Mutating an antibody Fv against the G10 protein

The target was a eukaryotic G10 protein, or possibly one domain of it: MPRIRTTQTRPPPEGFEEIEPILEEYETKMRDAENETHEGKRKAESVWPIMRITHMRSRYIYDLFYKREAISRELYEWLLEQKYADAALIAKWKRLDAHLWNAYIALD

The starting binder was an antibody Fv: VH: QVQLQESGAEVMKPGASVKISCKATGYTFDRNIMEWMKQRPGGGLEYIGEINMKTGEAYYNEKFKGKATFTADTSSNTAYMQLSSLTSEDSAVYYCARLINPRLYWGQGTTLTVSS VL: DIELTQSPATLSVTPGDSVSLSCRASQSLLPGLHWYQQKSHEPPRLLIKYANRLESGIPSRFSGSGSGTDFTLSINSVETEDFGMYFCGQVFQGPITFGGGTKLEIK

Predicted starting complex, target first:
Amino acid sequence: MPRIRTTQTRPPPEGFEEIEPILEEYETKMRDAENETHEGKRKAESVWPIMRITHMRSRYIYDLFYKREAISRELYEWLLEQKYADAALIAKWKRLDAHLWNAYIALD
Amino acid sequence: QVQLQESGAEVMKPGASVKISCKATGYTFDRNIMEWMKQRPGGGLEYIGEINMKTGEAYYNEKFKGKATFTADTSSNTAYMQLSSLTSEDSAVYYCARLINPRLYWGQGTTLTVSS
Amino acid sequence: DIELTQSPATLSVTPGDSVSLSCRASQSLLPGLHWYQQKSHEPPRLLIKYANRLESGIPSRFSGSGSGTDFTLSINSVETEDFGMYFCGQVFQGPITFGGGTKLEIK
């Protein structure tokens, strides 16, 4: 499935600079997992590392916006537009998350 | 930039109650959570809990349930923490804070001394 | 709740020494933790964000490393202004928690 490129001319909203290094870290981990072909040699599992990394990135963005209210709605919506987070997964978490203090539950 | 101004130092007797205020300026309205922390002399920071200043919804660390009560006044952009049934264990510096990723913006701290 | 355990509790050093402070988390942290400095009668000051990212305005003698559950703050050539308390903290995964602190004091 082709990845949607971020060719938008709009500048990122305020606050993106603070999370960009973490997003780049997730991208690097996904790229490394995607390019590795040594079965049984890598610490990373086959396809699970890419899915896990994508899930963790979406969880990071979800928690920043909904649990912590630590980023603006403008930035959050922009991140979804740029496909940094999976909106369907976030919608699922919003329905499943009944306790704010325990909402950081990592999906293992 | 967000700025937080806490009320002044308090000296209280055991059994009394105290209300600490935290006024926010320079903050956007889409980020409404105010955090509260306790630090005893020479000790670490303990999380008391938080309040959503827009909705009034509050969450408390289990250790502080029954001790701390949060309220907020949206018209003055001020959060309040009431501490009840004071004991010497409540003597500490109390901070309000706001998380604007990745930083906590802190109030200057309110020193509470509980003595007979 | 995530528990953060700092060690040592106290470091006594001479200016010019290099030191390392440890923080261990009770469970894995991503995007990692932050390191703070606290001087007497002041709120904590952010030094390192996301385990290894230097905060703007912080001297480059400070650095952070580690991931998962084990994290280190390093100060290369301690200056007299560096004495005080150091805390690790996490503000992301569940209730905000801090380590018990490491006091950096002059020998």

Residues are numbered sequentially along each chain, not by an antibody numbering scheme, and those of the binder are marked VH or VL. All structures and outcomes were computed, and none was tested by experiment.

The site on the target comprised a helical stretch from Glu18 to Lys29, a second carrying Tyr60, Leu64, Lys67 and Arg68, the following loop from Glu69 to Ser72, and the more distant Trp101. At the start, the first and second VH loops lay against the target loop, while VH Arg103 and VL Lys49 formed salt bridges with target Glu18. VL covered target Ile22 and Tyr60, and the backbone of its third loop hydrogen-bonded to target Arg68. Each trial was compared with the template, meaning the best design so far.

The first trial, VH Leu99Ile + VL Phe92Leu, was expected to hurt binding badly. VH Leu99 had rested on target Arg68 and Ala70, and VL Phe92 on target Tyr60, Asp63 and Leu64. The variant could not be placed reliably, so its contacts were unknown. Both replacements were hydrophobic, suggesting that shape mattered: isoleucine branches nearer the backbone, and leucine lacks a flat ring.

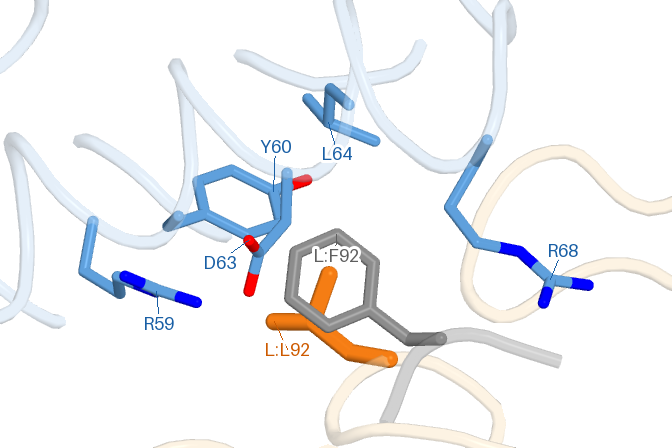
VL Phe92Leu near target Tyr60, Asp63, Leu64 and Arg68, with the old side chain gray, the new one orange and target residues blue. Each close-up shows one of several predicted models, with close polar atoms joined by dashes; the text goes by what most predictions agree on, which may be fewer bonds.

VH Asn101Ser + VL Gln93Arg was also expected to do severe harm, and gave no dependable model. VH Asn101 had packed against target Leu64 and Ala70, sharing a backbone hydrogen bond with the latter. Serine may have been too short to fill that space, while the new arginine put a positive charge where VL Gln93 had grazed target Arg68.

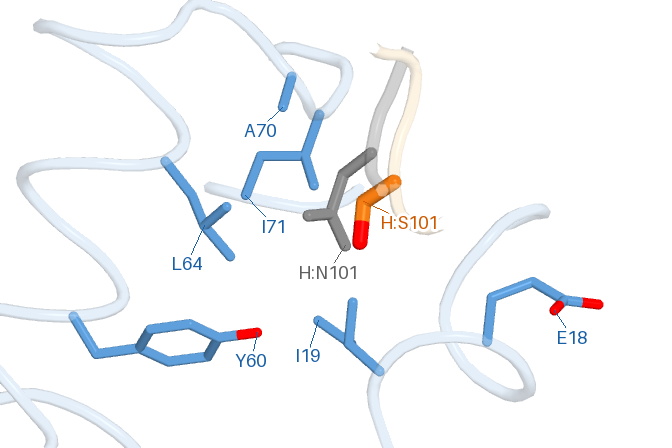
VH Asn101Ser with target Glu18, Leu64 and Ala70.

With VH Ile100Val + VL Pro31Val, the change was expected to hurt. VH Ile100 had only brushed target Ala70, whereas VL Pro31 had lain against target Ile22 and Tyr60. The variant's position was uncertain, and the old contacts did not show which mutation was responsible.

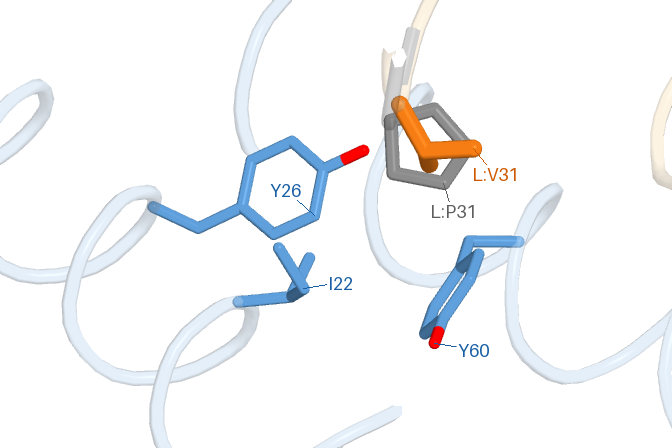
VL Pro31Val, laid onto the template's pose, with target Ile22, Tyr26 and Tyr60.

VH Leu99Ile + VL Gly94Tyr was expected to hurt greatly, again leaving the complex ill defined. The backbone of VL Gly94 had hydrogen-bonded to target Arg68. Glycine allows tight approaches and unusual backbone angles that tyrosine might not, although VH Leu99Ile had now appeared in two heavy losses and was equally suspect.

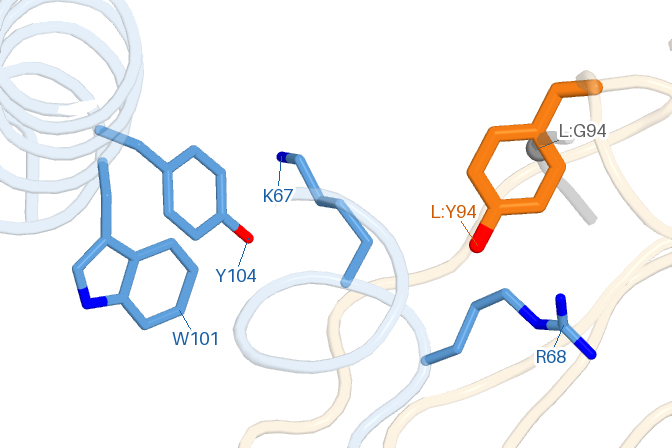
VL Gly94Tyr with target Lys67, Arg68 and Trp101.

Next came VH Asn32Gly + VH Glu50Arg, which was expected to help and became the template. VH Gly32 kept the backbone hydrogen bond to target Glu69, which needed no side chain. VL Leu30 gained packing on target Glu25 and Lys29, and VL Tyr50 on target Glu18, while VH Asp30 lost its bond to the backbone of target Arg73. VH Arg50 brought a like charge close to target Arg68, which the glutamate had scarcely touched, so local charge did not explain the gain.

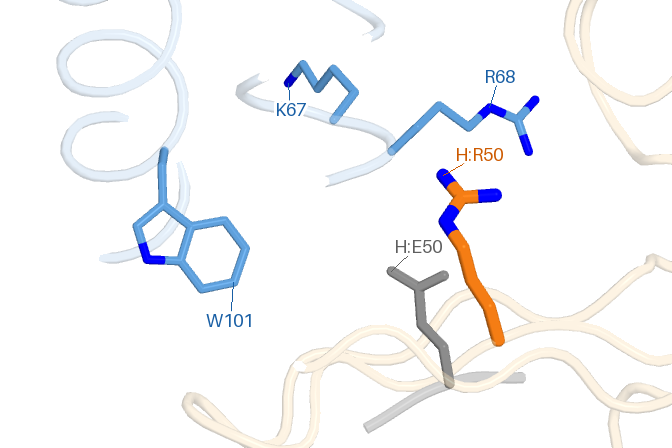
VH Glu50Arg with target Lys67, Arg68 and Trp101.

A large setback in binding was expected from VH Leu99Lys + VL Pro31Leu, for which no reliable arrangement emerged. Lysine replaced a hydrophobic contact with a positive charge beside target Arg68, plausibly causing repulsion. Leucine may also have fitted poorly where the compact VL Pro31 had met target Ile22.

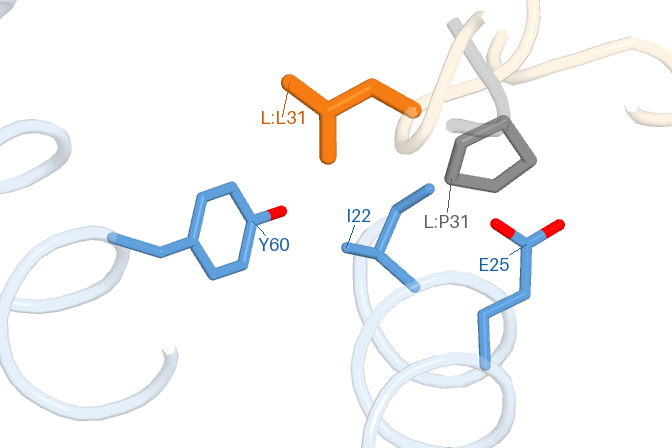
VL Pro31Leu with target Ile22, Glu25 and Tyr60.

VL Leu30Pro + VL Gly94Arg was likewise expected to hurt badly, and its contacts could not be determined. Proline shortened and stiffened a residue that had spanned target Glu25, Tyr26 and Lys29. Arginine added bulk and like charge where VL Gly94 had bonded to target Arg68. Either could have unseated the Fv.

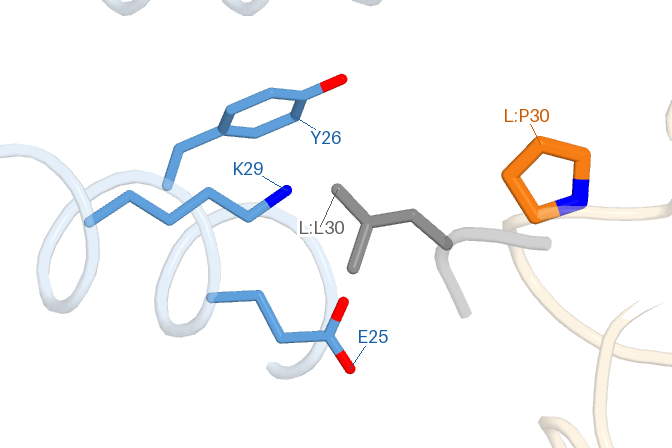
VL Leu30Pro with target Glu25, Tyr26 and Lys29.

For VH Asn101Val + VL Tyr50Phe, the expected harm was again large, with no trustworthy placement. Valine put a branched, nonpolar side chain at the contact with target Leu64 and Ala70. VL Tyr50 had packed on target Glu18 and Pro21 and hydrogen-bonded to the Glu18 backbone, an interaction probably dependent on the hydroxyl that phenylalanine lacks.

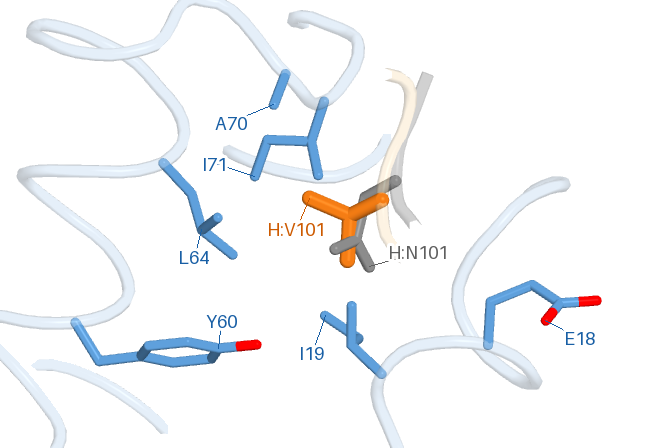
VH Asn101Val with target Glu18, Leu64 and Ala70.

VH Arg50Glu + VL Tyr50Phe was expected to hurt. VL Phe50 packed on target Ile22, giving up the tyrosine's contacts with target Glu18 and Pro21. The restored VH Glu50 removed the like charge but only skimmed target Lys67 and Arg68. New packing by VH Phe29 on target Ile71 and Ser72 did not compensate. The result was consistent with a useful tyrosine hydroxyl, without isolating it.

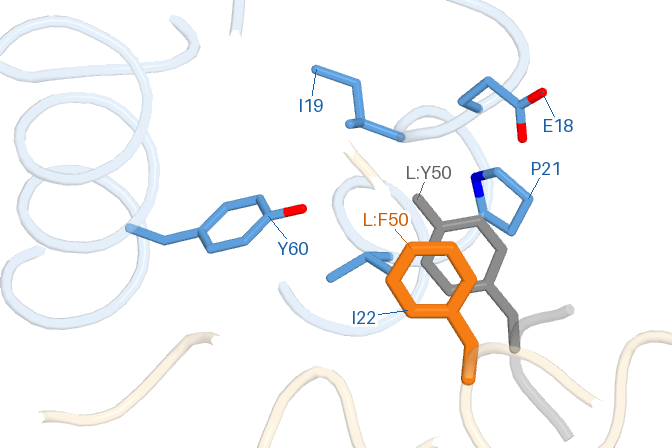
VL Tyr50Phe with target Glu18, Pro21, Ile22 and Tyr60.

The pair VH Arg31Ser + VL Pro31Val was expected to help, and was carried forward. VH Arg31 had made only glancing contact with the target loop, whereas the small serine hydrogen-bonded to the backbone of target Glu69. The Fv shifted, bringing VH Phe29 onto target Ala70, Ile71 and Ser72. VL Val31 met target Tyr60 instead of Ile22, and VL Leu30 lost its packing. Because VL Pro31Val had earlier been part of a losing pair, its effect probably depended on the accompanying residues.

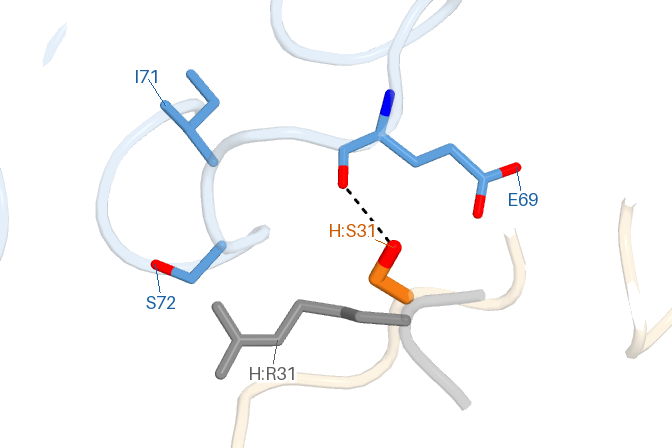
VH Arg31Ser with target Glu69, Ile71 and Ser72.

VL Phe92Trp + VL Gly94Phe was expected to hurt severely. Both original residues had offered backbone hydrogen bonds to target Arg68, and VL Phe92 had also leaned on target Tyr60. The model was too uncertain to show new contacts, but enlarging both side chains may have crowded this loop.

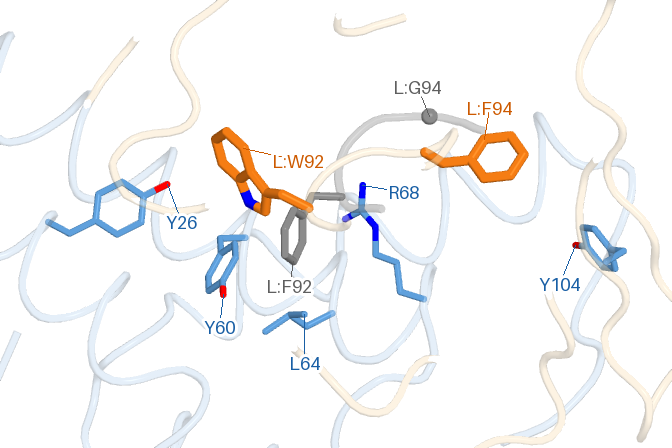
VL Phe92Trp + VL Gly94Phe with target Tyr60, Leu64 and Arg68.

Another steep decline was expected for VH Tyr59Met + VH Pro102Arg, which had no well-defined position on the target. VH Tyr59 had packed on target Ile105, and VH Pro102 on target Glu18. Arginine might have paired with that glutamate, but losing the rigid proline or the aromatic ring could have outweighed any attraction.

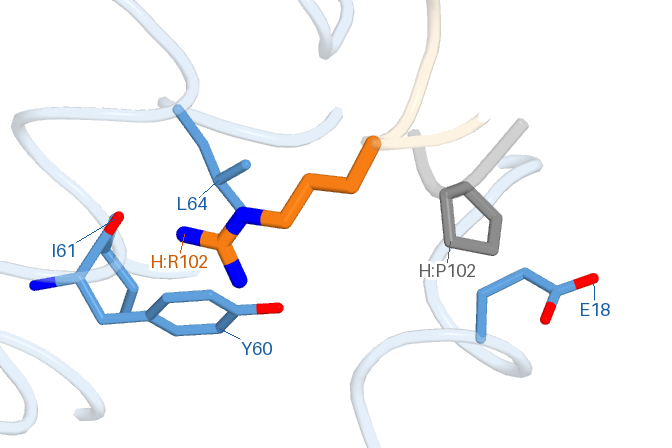
VH Pro102Arg, laid onto the template's pose, with target Glu18, Tyr60 and Leu64.

VH Gly32Ser + VL Gly94Thr was expected to hurt. VH Ser32 preserved the backbone bond to target Glu69, but VL Thr94 lost the glycine's bond to target Arg68. VH Arg50 also lost a hydrogen bond to the backbone of target Lys67, VH Lys54 its salt bridge with target Glu69, and VL Val31 its packing on target Tyr60. Gains, including a salt bridge from VH Glu35 to target Arg68, apparently fell short.

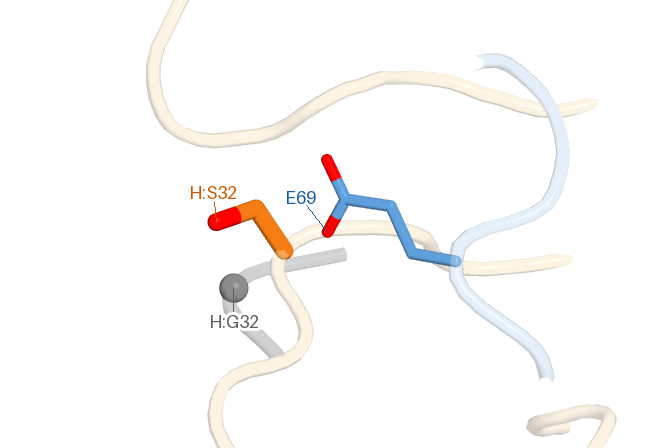
VH Gly32Ser with target Glu69.

The mutations VH Phe29Lys + VH Asn52Asp were expected to hurt a great deal. Lysine abandoned the phenylalanine's packing on target Ala70, Ile71 and Ser72. Aspartate lost the asparagine's hydrogen bond to target Glu69, as might follow from exchanging a donor for a like charge. The Fv moved, and VH Ser31 and VH Gly32 let go of that glutamate too, despite added VL packing on the target's Glu25 to Lys29 stretch.

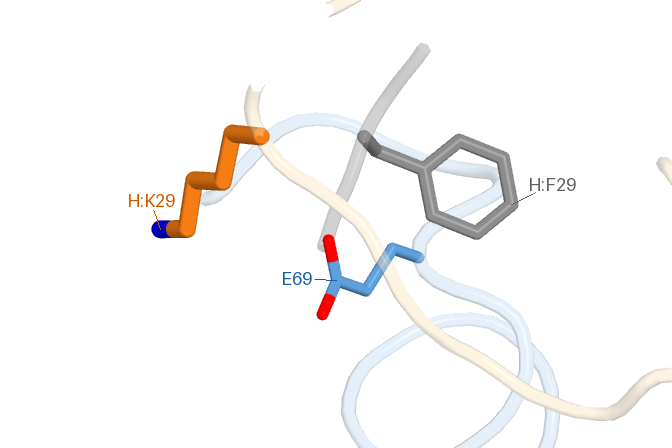
VH Phe29Lys, with the old binder laid onto the new pose, and target Glu69.

With VH Gly32Asn + VL Gly94Ser, binding was expected to suffer. VH Asn32 added hydrogen bonding and packing to target Glu69, but VL Ser94 had no steady contact with the target. VH Arg50, VH Lys54 and VL Val31 lost the same interactions as in the other double glycine replacement. Even small side chains at these positions seemed able to disturb contacts farther away.

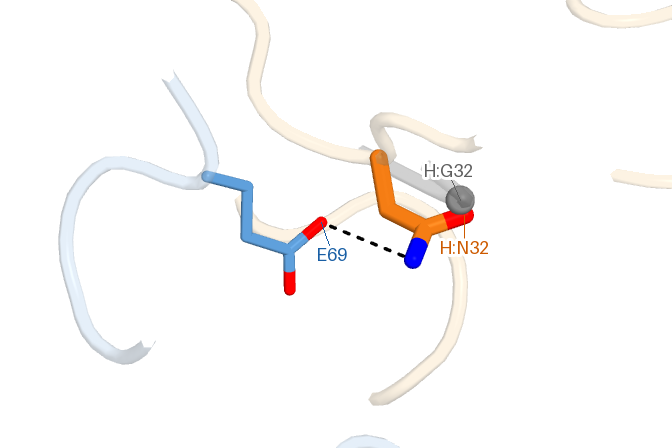
VH Gly32Asn with target Glu69.

VL Gln93Leu + VL Ile96Thr was expected to help, and this variant became the template. Both old side chains had merely grazed target Arg68. VL Thr96 now hydrogen-bonded to it, while VL Leu93 made no lasting target contact. As the Fv shifted, VH Glu35 formed a salt bridge with target Arg68 and VH Asn101 bonded to the backbone of target Glu18. Contacts from VL Val31 and VL Tyr50 to target Tyr60 were lost, as was the VH Arg50 bond to target Lys67. Better polar partners for Arg68 were a plausible reason for the gain, though neither mutation was tested alone.

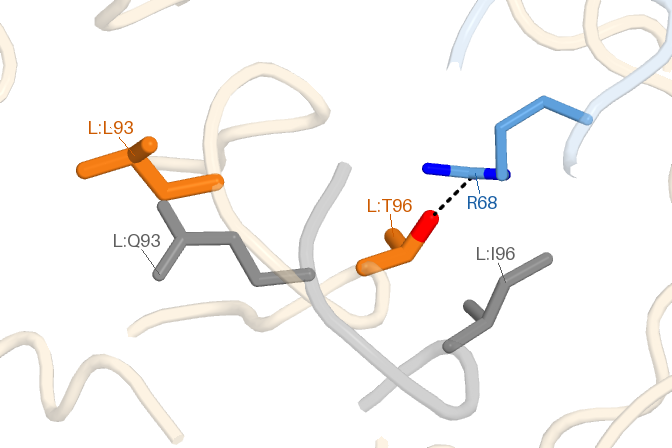
VL Gln93Leu + VL Ile96Thr with target Arg68.

VH Gly56Ser + VH Pro102Val was expected to hurt. Serine gave up the glycine's faint contact with target Trp101. Valine still packed on target Glu18, but neighboring VH Asn101 traded its bond to the Glu18 backbone for simple packing and no longer packed on target Leu64 and Ala70. The proline may therefore have held its neighbor in position.

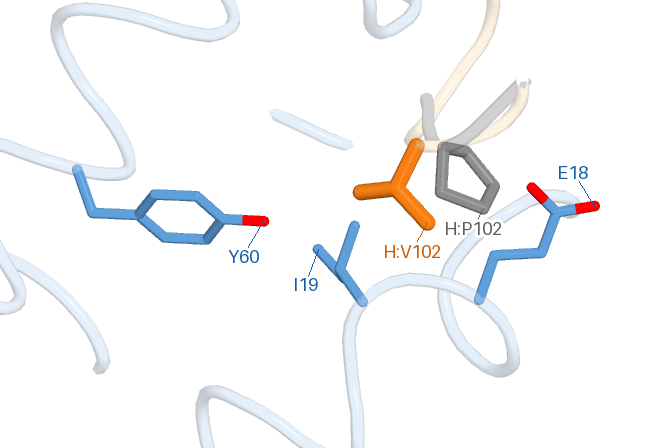
VH Pro102Val with target Glu18, Ile19 and Tyr60.

The expectation for VH Leu99Asp + VL Gly32Ser was that it would hurt. VH Asp99 replaced packing on target Arg68 and Ala70 with a salt bridge to Arg68, and VL Ser32 pressed more closely on target Ile22. Target Arg68 also gained contacts with VH Asn101 and VL Val91, but lost those with VH Ile33, VH Glu35 and VL Thr96. The new salt bridge seemed to displace existing partners instead of adding to them.

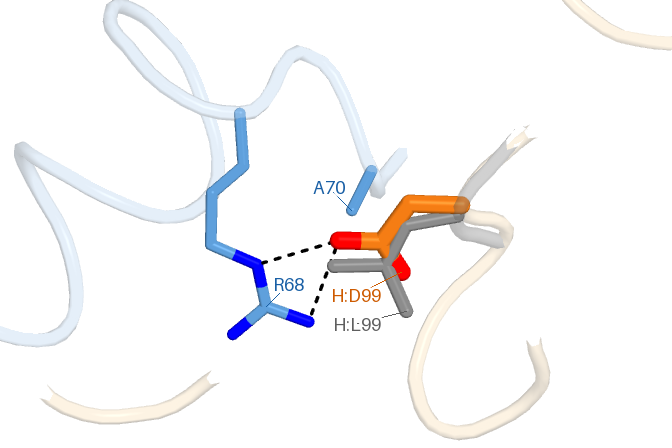
VH Leu99Asp with target Arg68 and Ala70.

The best design thus carried VH Arg31Ser + VH Asn32Gly + VH Glu50Arg + VL Pro31Val + VL Gln93Leu + VL Ile96Thr. Its interface was modelled with confidence, and it was expected to bind far better than the starting Fv.

Its sequence was: VH: QVQLQESGAEVMKPGASVKISCKATGYTFDSGIMEWMKQRPGGGLEYIGRINMKTGEAYYNEKFKGKATFTADTSSNTAYMQLSSLTSEDSAVYYCARLINPRLYWGQGTTLTVSS VL: DIELTQSPATLSVTPGDSVSLSCRASQSLLVGLHWYQQKSHEPPRLLIKYANRLESGIPSRFSGSGSGTDFTLSINSVETEDFGMYFCGQVFLGPTTFGGGTKLEIK

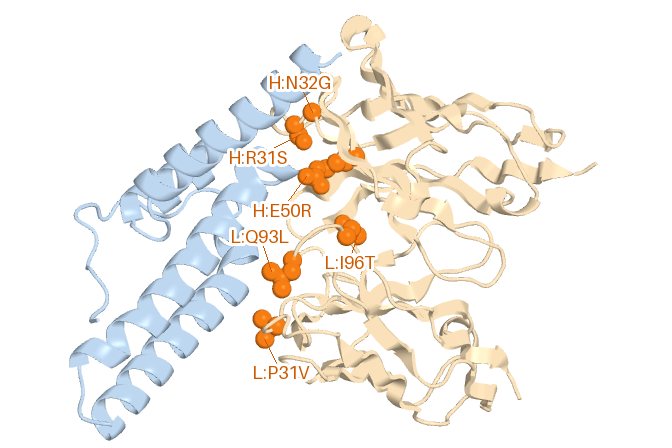
The final complex, with the target pale blue, the binder pale orange and side chains that differ from the start as orange spheres.

The predictions favored a binder built around target Arg68 and Glu69. Arg68 was best served by an acid at VH 35, a hydroxyl at VL 96 and hydrophobic packing from VH Ile33 and VH Leu99. Glu69 was met by small residues at VH 31 and VH 32, a neutral donor at VH 52 and a positive charge at VH 54, with the ring of VH Phe29 covering the rest of the target loop. Target Glu18 was held by VH Arg103 and VL Lys49, together with VH Asn101, VH Pro102 and VL Tyr50. The target's helical surface took nonpolar side chains at VL 30 and VL 31 and a phenylalanine at VL 92.

Since mutations came in pairs, the warnings were tentative. The predictions argued against replacing VH Leu99, VH Asn101, VH Pro102 or VL Gly94, removing the VL Tyr50 hydroxyl, or placing an acid at VH 52. Charge alone was a poor guide: VH Arg50 remained beside target Lys67 and Arg68 in the best design, while a variant with a new salt bridge to Arg68 was expected to bind less well.